The starting design was an 83-residue minibinder that sat against a VapC ribonuclease from unclassified Candidatus Bathyarchaeota, using its first two helices and the loop preceding them.

Target sequence: MGTKPSLLDTTVFIAAAFPREKHHKEGRSIITSVEEGVLGEPVITDYILDEVVTFVRKKVGAAASIEILDAMANSPRLRLVIVESRHFEAGLQIFRTYEGLSFTDAISVAVMRDLGIEVIYSFDSDFDGIPGIVRLTTV

Starting binder: MRRFLKNDENSYSINIIEAIVYIYRSFPDGSEDKKDEKESIIEYYKDKVKKSKDSEFYKKLLKAFENDDLEEFFRLLRERRRR

A model of the two together, with the target as the first chain:
Amino acid sequence: MGTKPSLLDTTVFIAAAFPREKHHKEGRSIITSVEEGVLGEPVITDYILDEVVTFVRKKVGAAASIEILDAMANSPRLRLVIVESRHFEAGLQIFRTYEGLSFTDAISVAVMRDLGIEVIYSFDSDFDGIPGIVRLTTV
Amino acid sequence: MRRFLKNDENSYSINIIEAIVYIYRSFPDGSEDKKDEKESIIEYYKDKVKKSKDSEFYKKLLKAFENDDLEEFFRLLRERRRR
């Protein structure tokens, strides 16, 4: 009934920030809901942060990449989880099992399982085959 | 409860939507990406004007953004966040 815990994938941030992304409108809507507090404090990992910031730096430049880094890392609306050995080890097993997942995605599943999180916001349909994970593209 | 603060002198922490405006600024002038993002950001702030209890503040932000006055846009955001 209250805010259900969730994780936000890299694809949400990239879609929200770049208007020619296929899922731009959906991504912007999800991020708007995050900033309004509707999703509580959804989780991102340091691996997700890395992917977003690195993409923005390559696509746009250093100044923009620092701004998105600061916004994501210091946001009171996000829970930044730093990957630990137990997540890495579980992620290795998940990565070996689900060939469609990137390593970052496998780590995300490991973190979700560790924290009891069932919902991921992502435009990557490869999460659809993961037991215990529900992928959403809208709030 | 901020973590990983990079610069605490201004006591500012932009939110993710505001960071997206910084990304917008970096698109080349006249590009299709900049035109499309400008429209997307305008729609966002029009909705804030309609729904926010601080509608007058968002009217000022929207006017600054529509005029491509990003210096004023960020100045307004910093003033709102001052102690």
């Amino acid at each position: 009934m209250g805010t259900k815990p969730s994780l936000l994938d890299t694809t949400v941030f990239i879609a929200a920030a770049f208007p020619r992304e296929k899922h731009h409108k959906e991504g912007r809507s999800i991020i708007t809901s995050v900033e309004e507090g509707v999703l509580g404090e959804p989780v991102i990992t340091d691996y997700i942060l890395d992917e977003v910031v690195t993409f923005v730096r390559k696509k746009v430049g250093a100044a923009a990449s620092i701004e998105i880094l600061d916004a994501m890392a210091n946001s009171p609306r996000l829970r930044l989880v730093i990957v630990e050995s137990r997540h890495f080890e579980a992620g290795l097993q998940i990565f070996r099992t689900y060939e469609g997942l990137s390593f970052t995605d496998a780590i995300s599943v490991a973190v979700m399982r560790d924290l009891g999180i069932e919902v991921i916001y992502s435009f990557d349909s490869d999460f659809d085959g993961i037991p215990g994970i529900v992928r959403l593209t809208t709030v | 409860m901020r973590r990983f603060l990079k610069n605490d002198e201004n006591s500012y922490s932009i939110n993710i939507i505001e960071a997206i405006v910084y990304i917008y600024r970096s698109f080349p002038d006249g590009s299709e990406d900049k035109k499309d993002e400008k429209e997307s950001i305008i729609e966002y702030y029009k909705d804030k004007v309609k729904k926010s209890k601080d509608s007058e503040f968002y009217k000022k932000l929207l006017k600054a953004f529509e005029n491509d006055d990003l210096e004023e846009f960020f100045r307004l955001l910093r003033e709102r966040r001052r102690r």

The binder's first helix laid Ile16, Ile17, Ala19, Ile20 and Ile23 on a mostly hydrophobic surface, with Phe27 just beyond its end. The second helix turned acidic side chains toward the target's Arg20 and Arg28. Nothing here was measured: every structure and every outcome was computed.

In round 1, Asn15Ser + Ser55Pro left predicted binding essentially unchanged. Binder Asn15, just before the first helix, had rested against target Glu35, which the shorter serine only grazed. Position 55, in the binder's third helix, made no lasting target contact either way. The starting design remained the baseline.

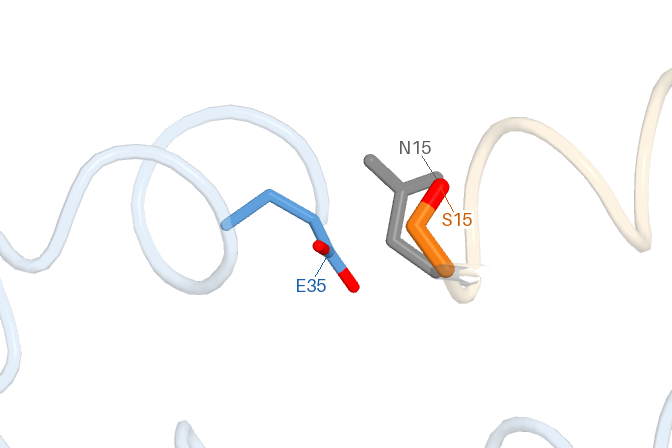
Asn15Ser beside target Glu35, with the old side chain in gray, the new one in orange and target residues in blue. Dashes in these pictures mark polar contacts in a single prediction; some don't hold up in repeat predictions, and the text doesn't count them.

In round 2, Glu37Val was predicted to be strongly damaging and was dropped. Valine on the second helix still touched target Pro19 but could not replace the glutamate's salt bridge to target Arg28. Binder Asp36 also lost its bridge to target Arg20, and binder Ser26 left target Val60, suggesting that the glutamate helped position a wider stretch of the interface.

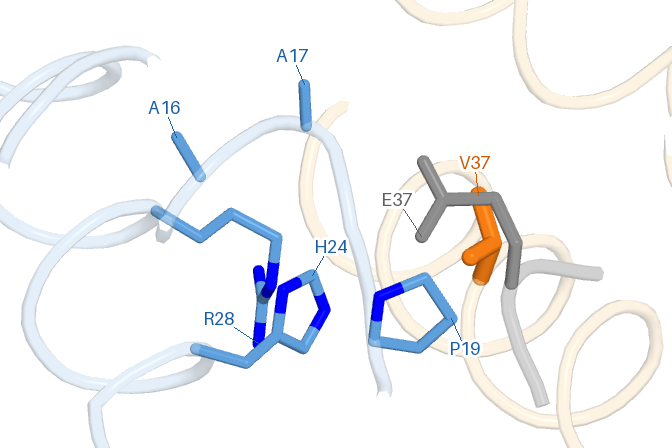
Glu37Val among target Pro19, His24 and Arg28.

Round 3 tried Lys6Glu + Ile16Ser, which came out far behind in the prediction and was discarded. The binder could no longer be placed reliably. Its Ile16 had nestled among target Ile31, Glu35, Ala71 and Leu78, whereas its Lys6 had only brushed target Asn74. Losing a hydrophobic anchor was a plausible cause, though the charge reversal was not tested separately.

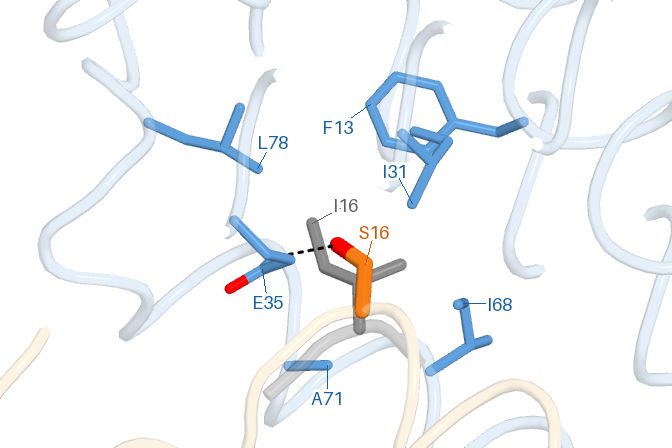
Ile16Ser with target Ile31, Glu35, Ala71 and Leu78.

Asp33Ala, in round 4, was predicted to be tolerated but was not adopted. The aspartate on the second helix had formed a salt bridge with target Arg20, while alanine scarcely reached the target. That bridge seemed dispensable, perhaps because binder Asp36 paired with the same arginine.

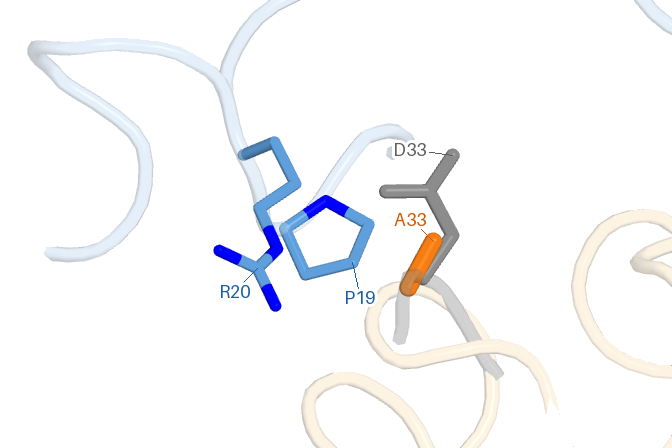
Asp33Ala next to target Pro19 and Arg20.

In round 5, Asp33Glu improved predicted binding and became the baseline. Longer by one methylene, glutamate lay against both Pro19 and Arg20 of the target, although the salt bridge was gone. Taken with the alanine result, this suggested that covering the target loop mattered more at this position than pairing charges.

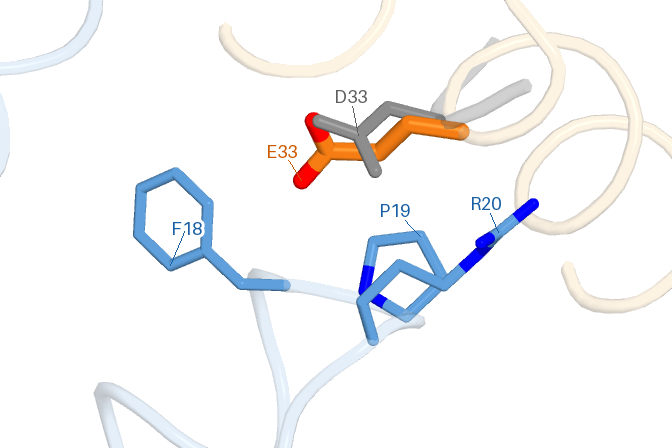
Asp33Glu alongside target Phe18, Pro19 and Arg20.

Round 6 brought Asn15Ser + Ile41Leu, which came out ahead in the prediction, and both mutations were carried forward. Serine again loosened the contact with target Glu35, and leucine on the second helix only skimmed target Arg28, as isoleucine had. Target Ala71 passed from binder Ile16 to binder Ile14, and binder Ala19 met target Glu67. These small shifts did not clearly explain the gain, and neither mutation was tested alone.

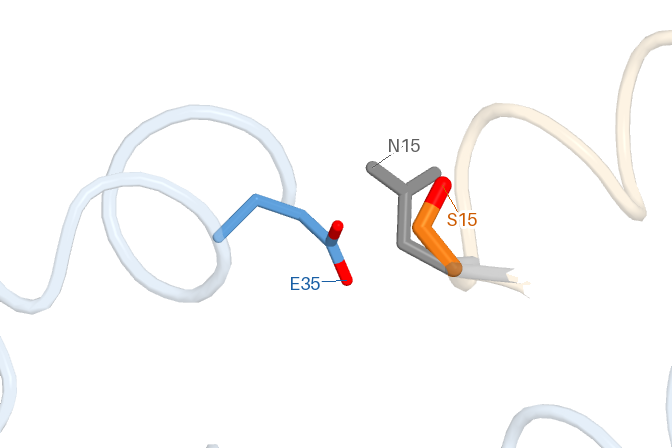
Asn15Ser shown with target Glu35.

In round 7, Glu33Phe + Glu37Tyr sharply reduced predicted binding and was rejected. Phenylalanine kept the contacts with target Pro19 and Arg20, but tyrosine gave up target Pro19 and the Arg28 salt bridge to lean on target His24. Farther off, the bridge between binder Lys6 and target Asp70 disappeared. The echo of Glu37Val pointed to the missing glutamate, without clearing the phenylalanine.

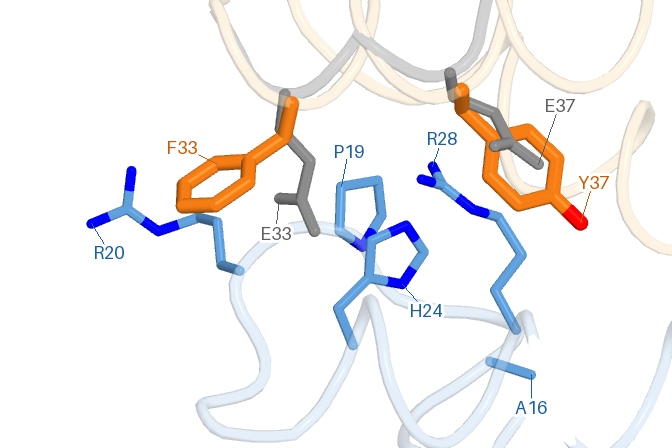
Glu33Phe + Glu37Tyr near target Pro19, Arg20, His24 and Arg28, with the old binder overlaid on the new pose.

With Arg2Leu + Ile20Val in round 8, predicted binding stayed about level, and the baseline stood. Leucine near the binder's N-terminus lost the arginine's contact with target Asn74. In the first helix, the smaller valine kept target Ala17 but no longer reached Ala16. New contacts, such as binder Ile17 against target Arg28, may have offset the losses.

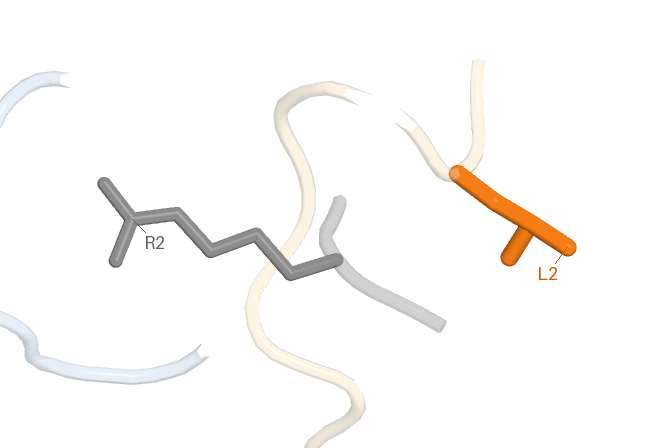
Arg2Leu with the old binder overlaid on the new pose and no target residue near enough to draw.

Tyr22Arg, in round 9, was predicted to be neutral and was not kept. Arginine on the first helix lay against target Glu67 as tyrosine had, and added a salt bridge to it. However, binder Ile14 and Ala19 came away from that glutamate, and binder Lys6 lost its bridge to target Asp70, so the changes may have cancelled out.

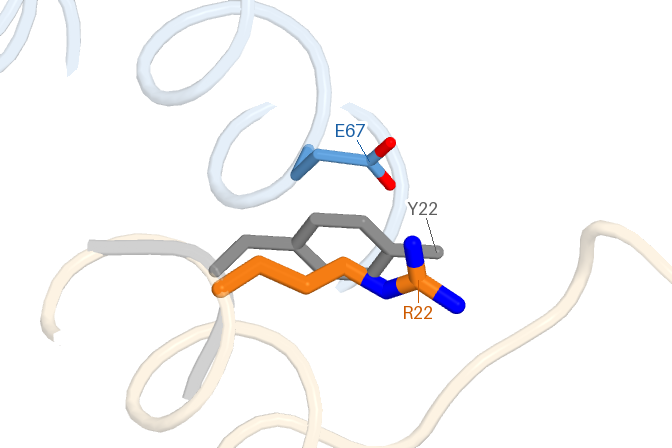
Tyr22Arg beside target Glu67.

In round 10, the Ser15Asn + Phe27Gln variant was predicted to bind much more weakly and was set aside. The restored asparagine regained target Glu35. Binder Phe27 had covered target Phe18, Pro19 and Val60, whereas glutamine held only the proline. Since earlier baselines had carried the asparagine, the likelier main cause was a polar amide replacing an aromatic ring on a hydrophobic patch.

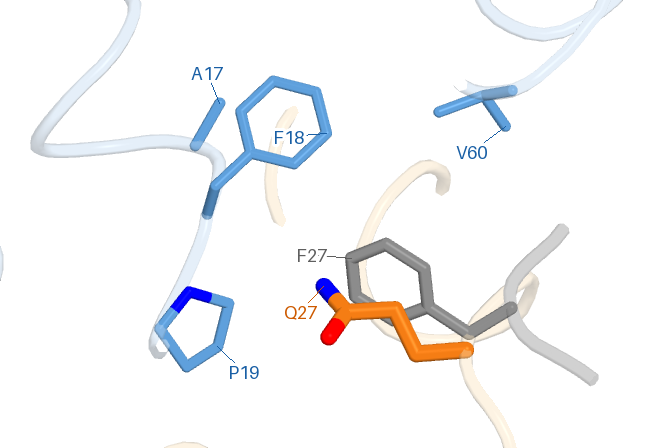
Phe27Gln with target Phe18, Pro19 and Val60.

Round 11 tested Glu33Met + Leu41Lys, which was predicted to be severely damaging and went no further. Binder Glu33 had lain on target Pro19 and Arg20, with binder Leu41 at the edge of target Arg28, but the variant had no dependable docked arrangement. Removing an acid and adding a base near these arginines may have spoiled the charge match, though the mutations could not be judged separately.

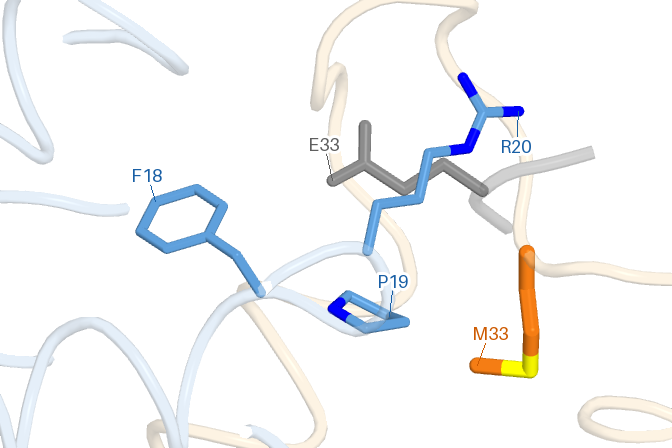
Glu33Met near target Phe18, Pro19 and Arg20.

In round 12, Ile14Leu + Asn67Lys was predicted to be advantageous and entered the baseline. Leucine in the binder's leading loop kept target Glu67 and released Ala71, while binder position 67, in the third helix, had no persistent contact before or after. Binder Tyr22 spread onto target Ala63 and Ala64, and binder Asp47 no longer sat near the like-charged target Glu36. Better packing and less repulsion could have helped, but neither could be assigned to one mutation.

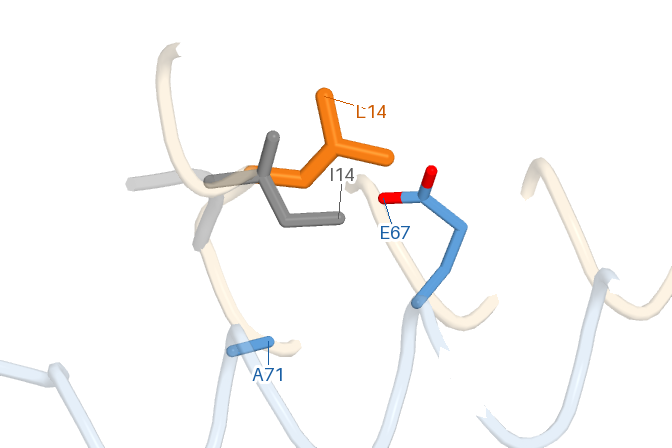
Ile14Leu beside target Glu67 and Ala71.

Tyr22Arg + Glu32Tyr, in round 13, fell far behind in the prediction and was abandoned. No trustworthy placement of the binder emerged. Its Tyr22 had been covering target Ala63, Ala64 and Glu67, while its Glu32 had only grazed target Arg20. Arginine had been tolerated in round 9, so the new tyrosine may have been at fault, or the ring at binder position 22 may have since become more important.

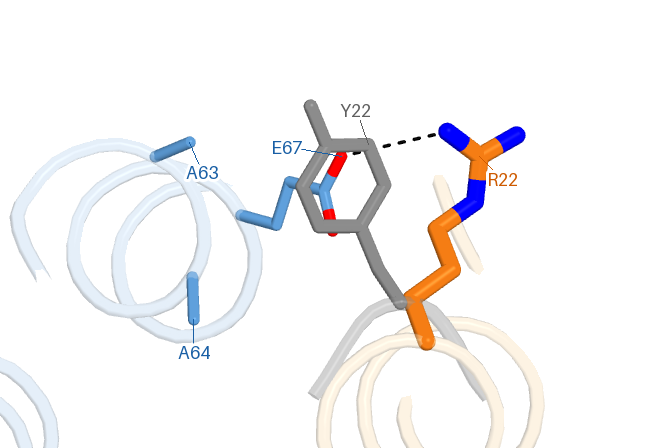
Tyr22Arg with target Ala63, Ala64 and Glu67.

In round 14, Asp36Glu left predicted binding about the same and was not retained. The longer acid on the second helix preserved the contact with target Pro19 and the salt bridge to target Arg20. It also lay along that arginine, as did binder Glu33, but the extra packing brought no evident benefit.

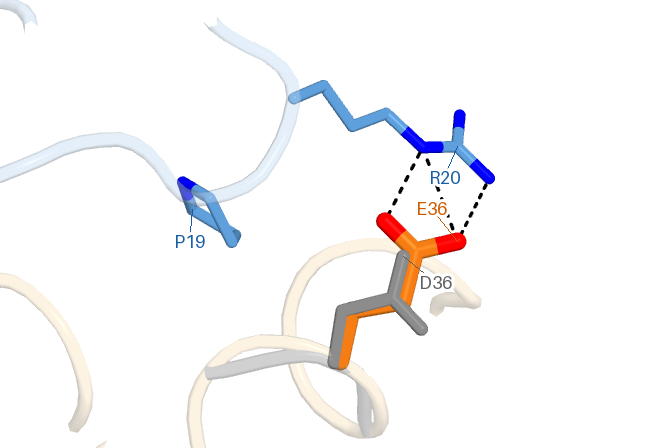
Asp36Glu next to target Pro19 and Arg20.

Glu37Leu, in round 15, reduced predicted binding, so the glutamate stayed. Like valine, leucine kept target Pro19 and forfeited the salt bridge to target Arg28, and here binder Phe27 also slipped off the proline. The penalty was milder than valine's on the earlier baseline, possibly cushioned by new contacts such as binder Ile23 with target Ile68.

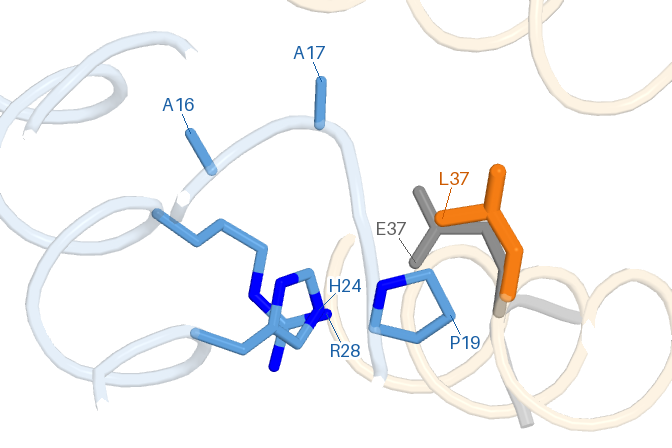
Glu37Leu among target Pro19, His24 and Arg28.

Round 16 combined Glu32Gln + Asp36Glu, which was predicted to be tolerated and left the baseline in place. Glutamine, early in the second helix, settled against target Arg20, and the new glutamate again maintained the salt bridge to it. Comparison with round 14 suggested that binder position 32 did not need its charge.

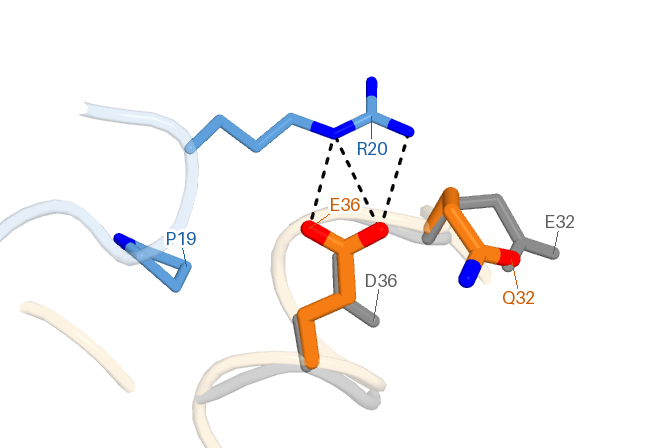
Glu32Gln + Asp36Glu alongside target Pro19 and Arg20.

In round 17, Phe4Tyr + Leu14Lys came out roughly even in the prediction and was not taken up. Tyrosine lost the phenylalanine's contacts with target Ala73 and Leu80, along with the backbone hydrogen bond to target Asn74. Lysine added a salt bridge to target Glu67. Either these effects balanced, or the binder's N-terminal contacts contributed little.

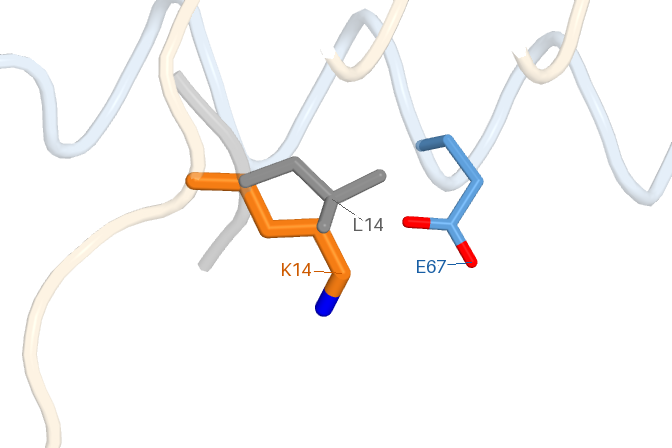
Leu14Lys beside target Glu67.

Ser13Thr, in round 18, made no clear difference to predicted binding, and serine was kept. In the binder's leading loop, a hydrogen bond to target Asn74 gave way to packing against target Asp70, apparently an even trade for the added methyl group.

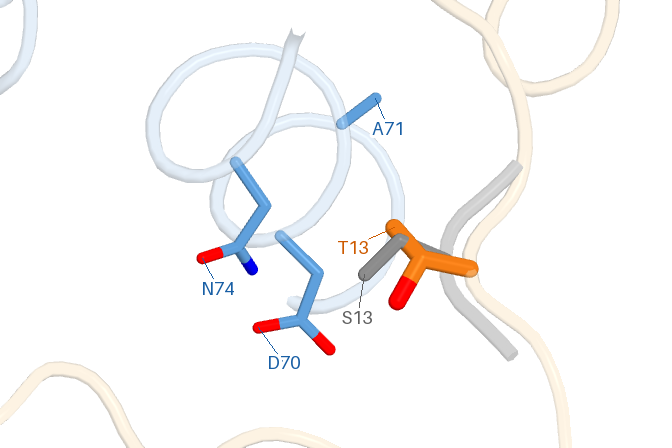
Ser13Thr near target Asp70, Ala71 and Asn74.

In round 19, Asp36Tyr greatly reduced predicted binding and was rejected. The ring touched target Pro19 and His24 but could not form the salt bridge to target Arg20. Binder Ser40 lost its hydrogen bond to target His24, and binder Ser26 and Phe27 lifted off target Val60. As glutamate had been tolerated here, lost charge, added bulk or both probably accounted for the drop.

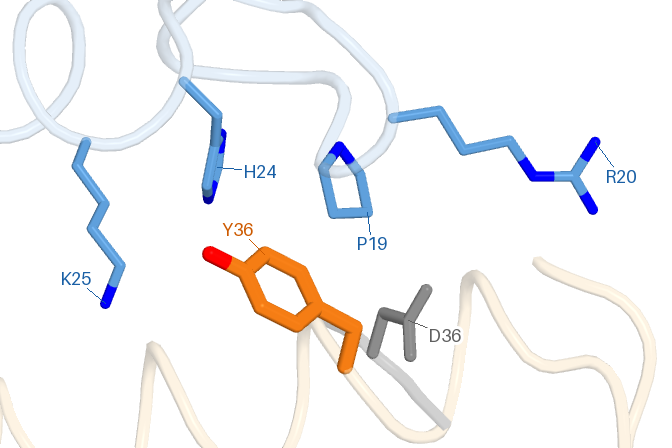
Asp36Tyr with target Pro19, Arg20, His24 and Lys25.

The best design overall was the baseline from round 12, carrying Ile14Leu + Asn15Ser + Asp33Glu + Ile41Leu + Asn67Lys. It came out far ahead of the start in the prediction, with a confidently modelled interface.

Final binder: MRRFLKNDENSYSLSIIEAIVYIYRSFPDGSEEKKDEKESLIEYYKDKVKKSKDSEFYKKLLKAFEKDDLEEFFRLLRERRRR

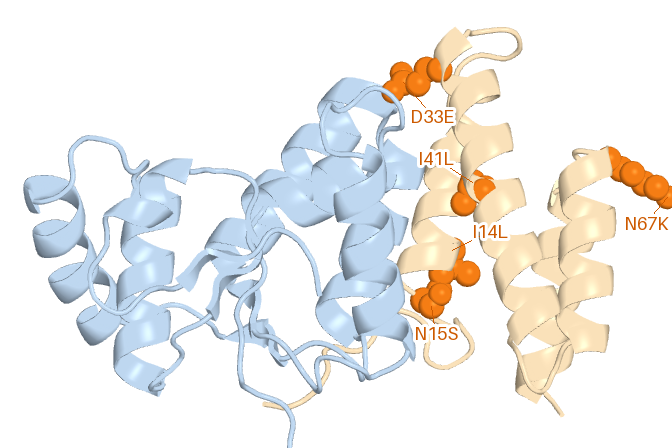
The final complex, with the target in pale blue, the binder in pale orange and side chains that differ from the start as orange spheres.

Overall, the predictions favored a hydrophobic first helix paired with an acidic second helix. Binder Ile16 against target Ile31 and Leu78, and binder Ile23 and Phe27 around target Phe18 and Val60, appeared to carry the nonpolar interface. On the second helix, the preferred side chains were glutamate at binder position 37 for target Arg28, either acid at binder position 36 for target Arg20, and glutamate at binder position 33 to reach target Pro19.

The binder's leading loop was generally more forgiving, and variants with extra salt bridges to target Glu67 showed no predicted gain. What the predictions argued against was a hydrophobic or aromatic replacement for binder Glu37, tyrosine in place of binder Asp36 and, on the weaker evidence of paired mutations, polar side chains at binder positions 16 and 27 or a more positive second helix.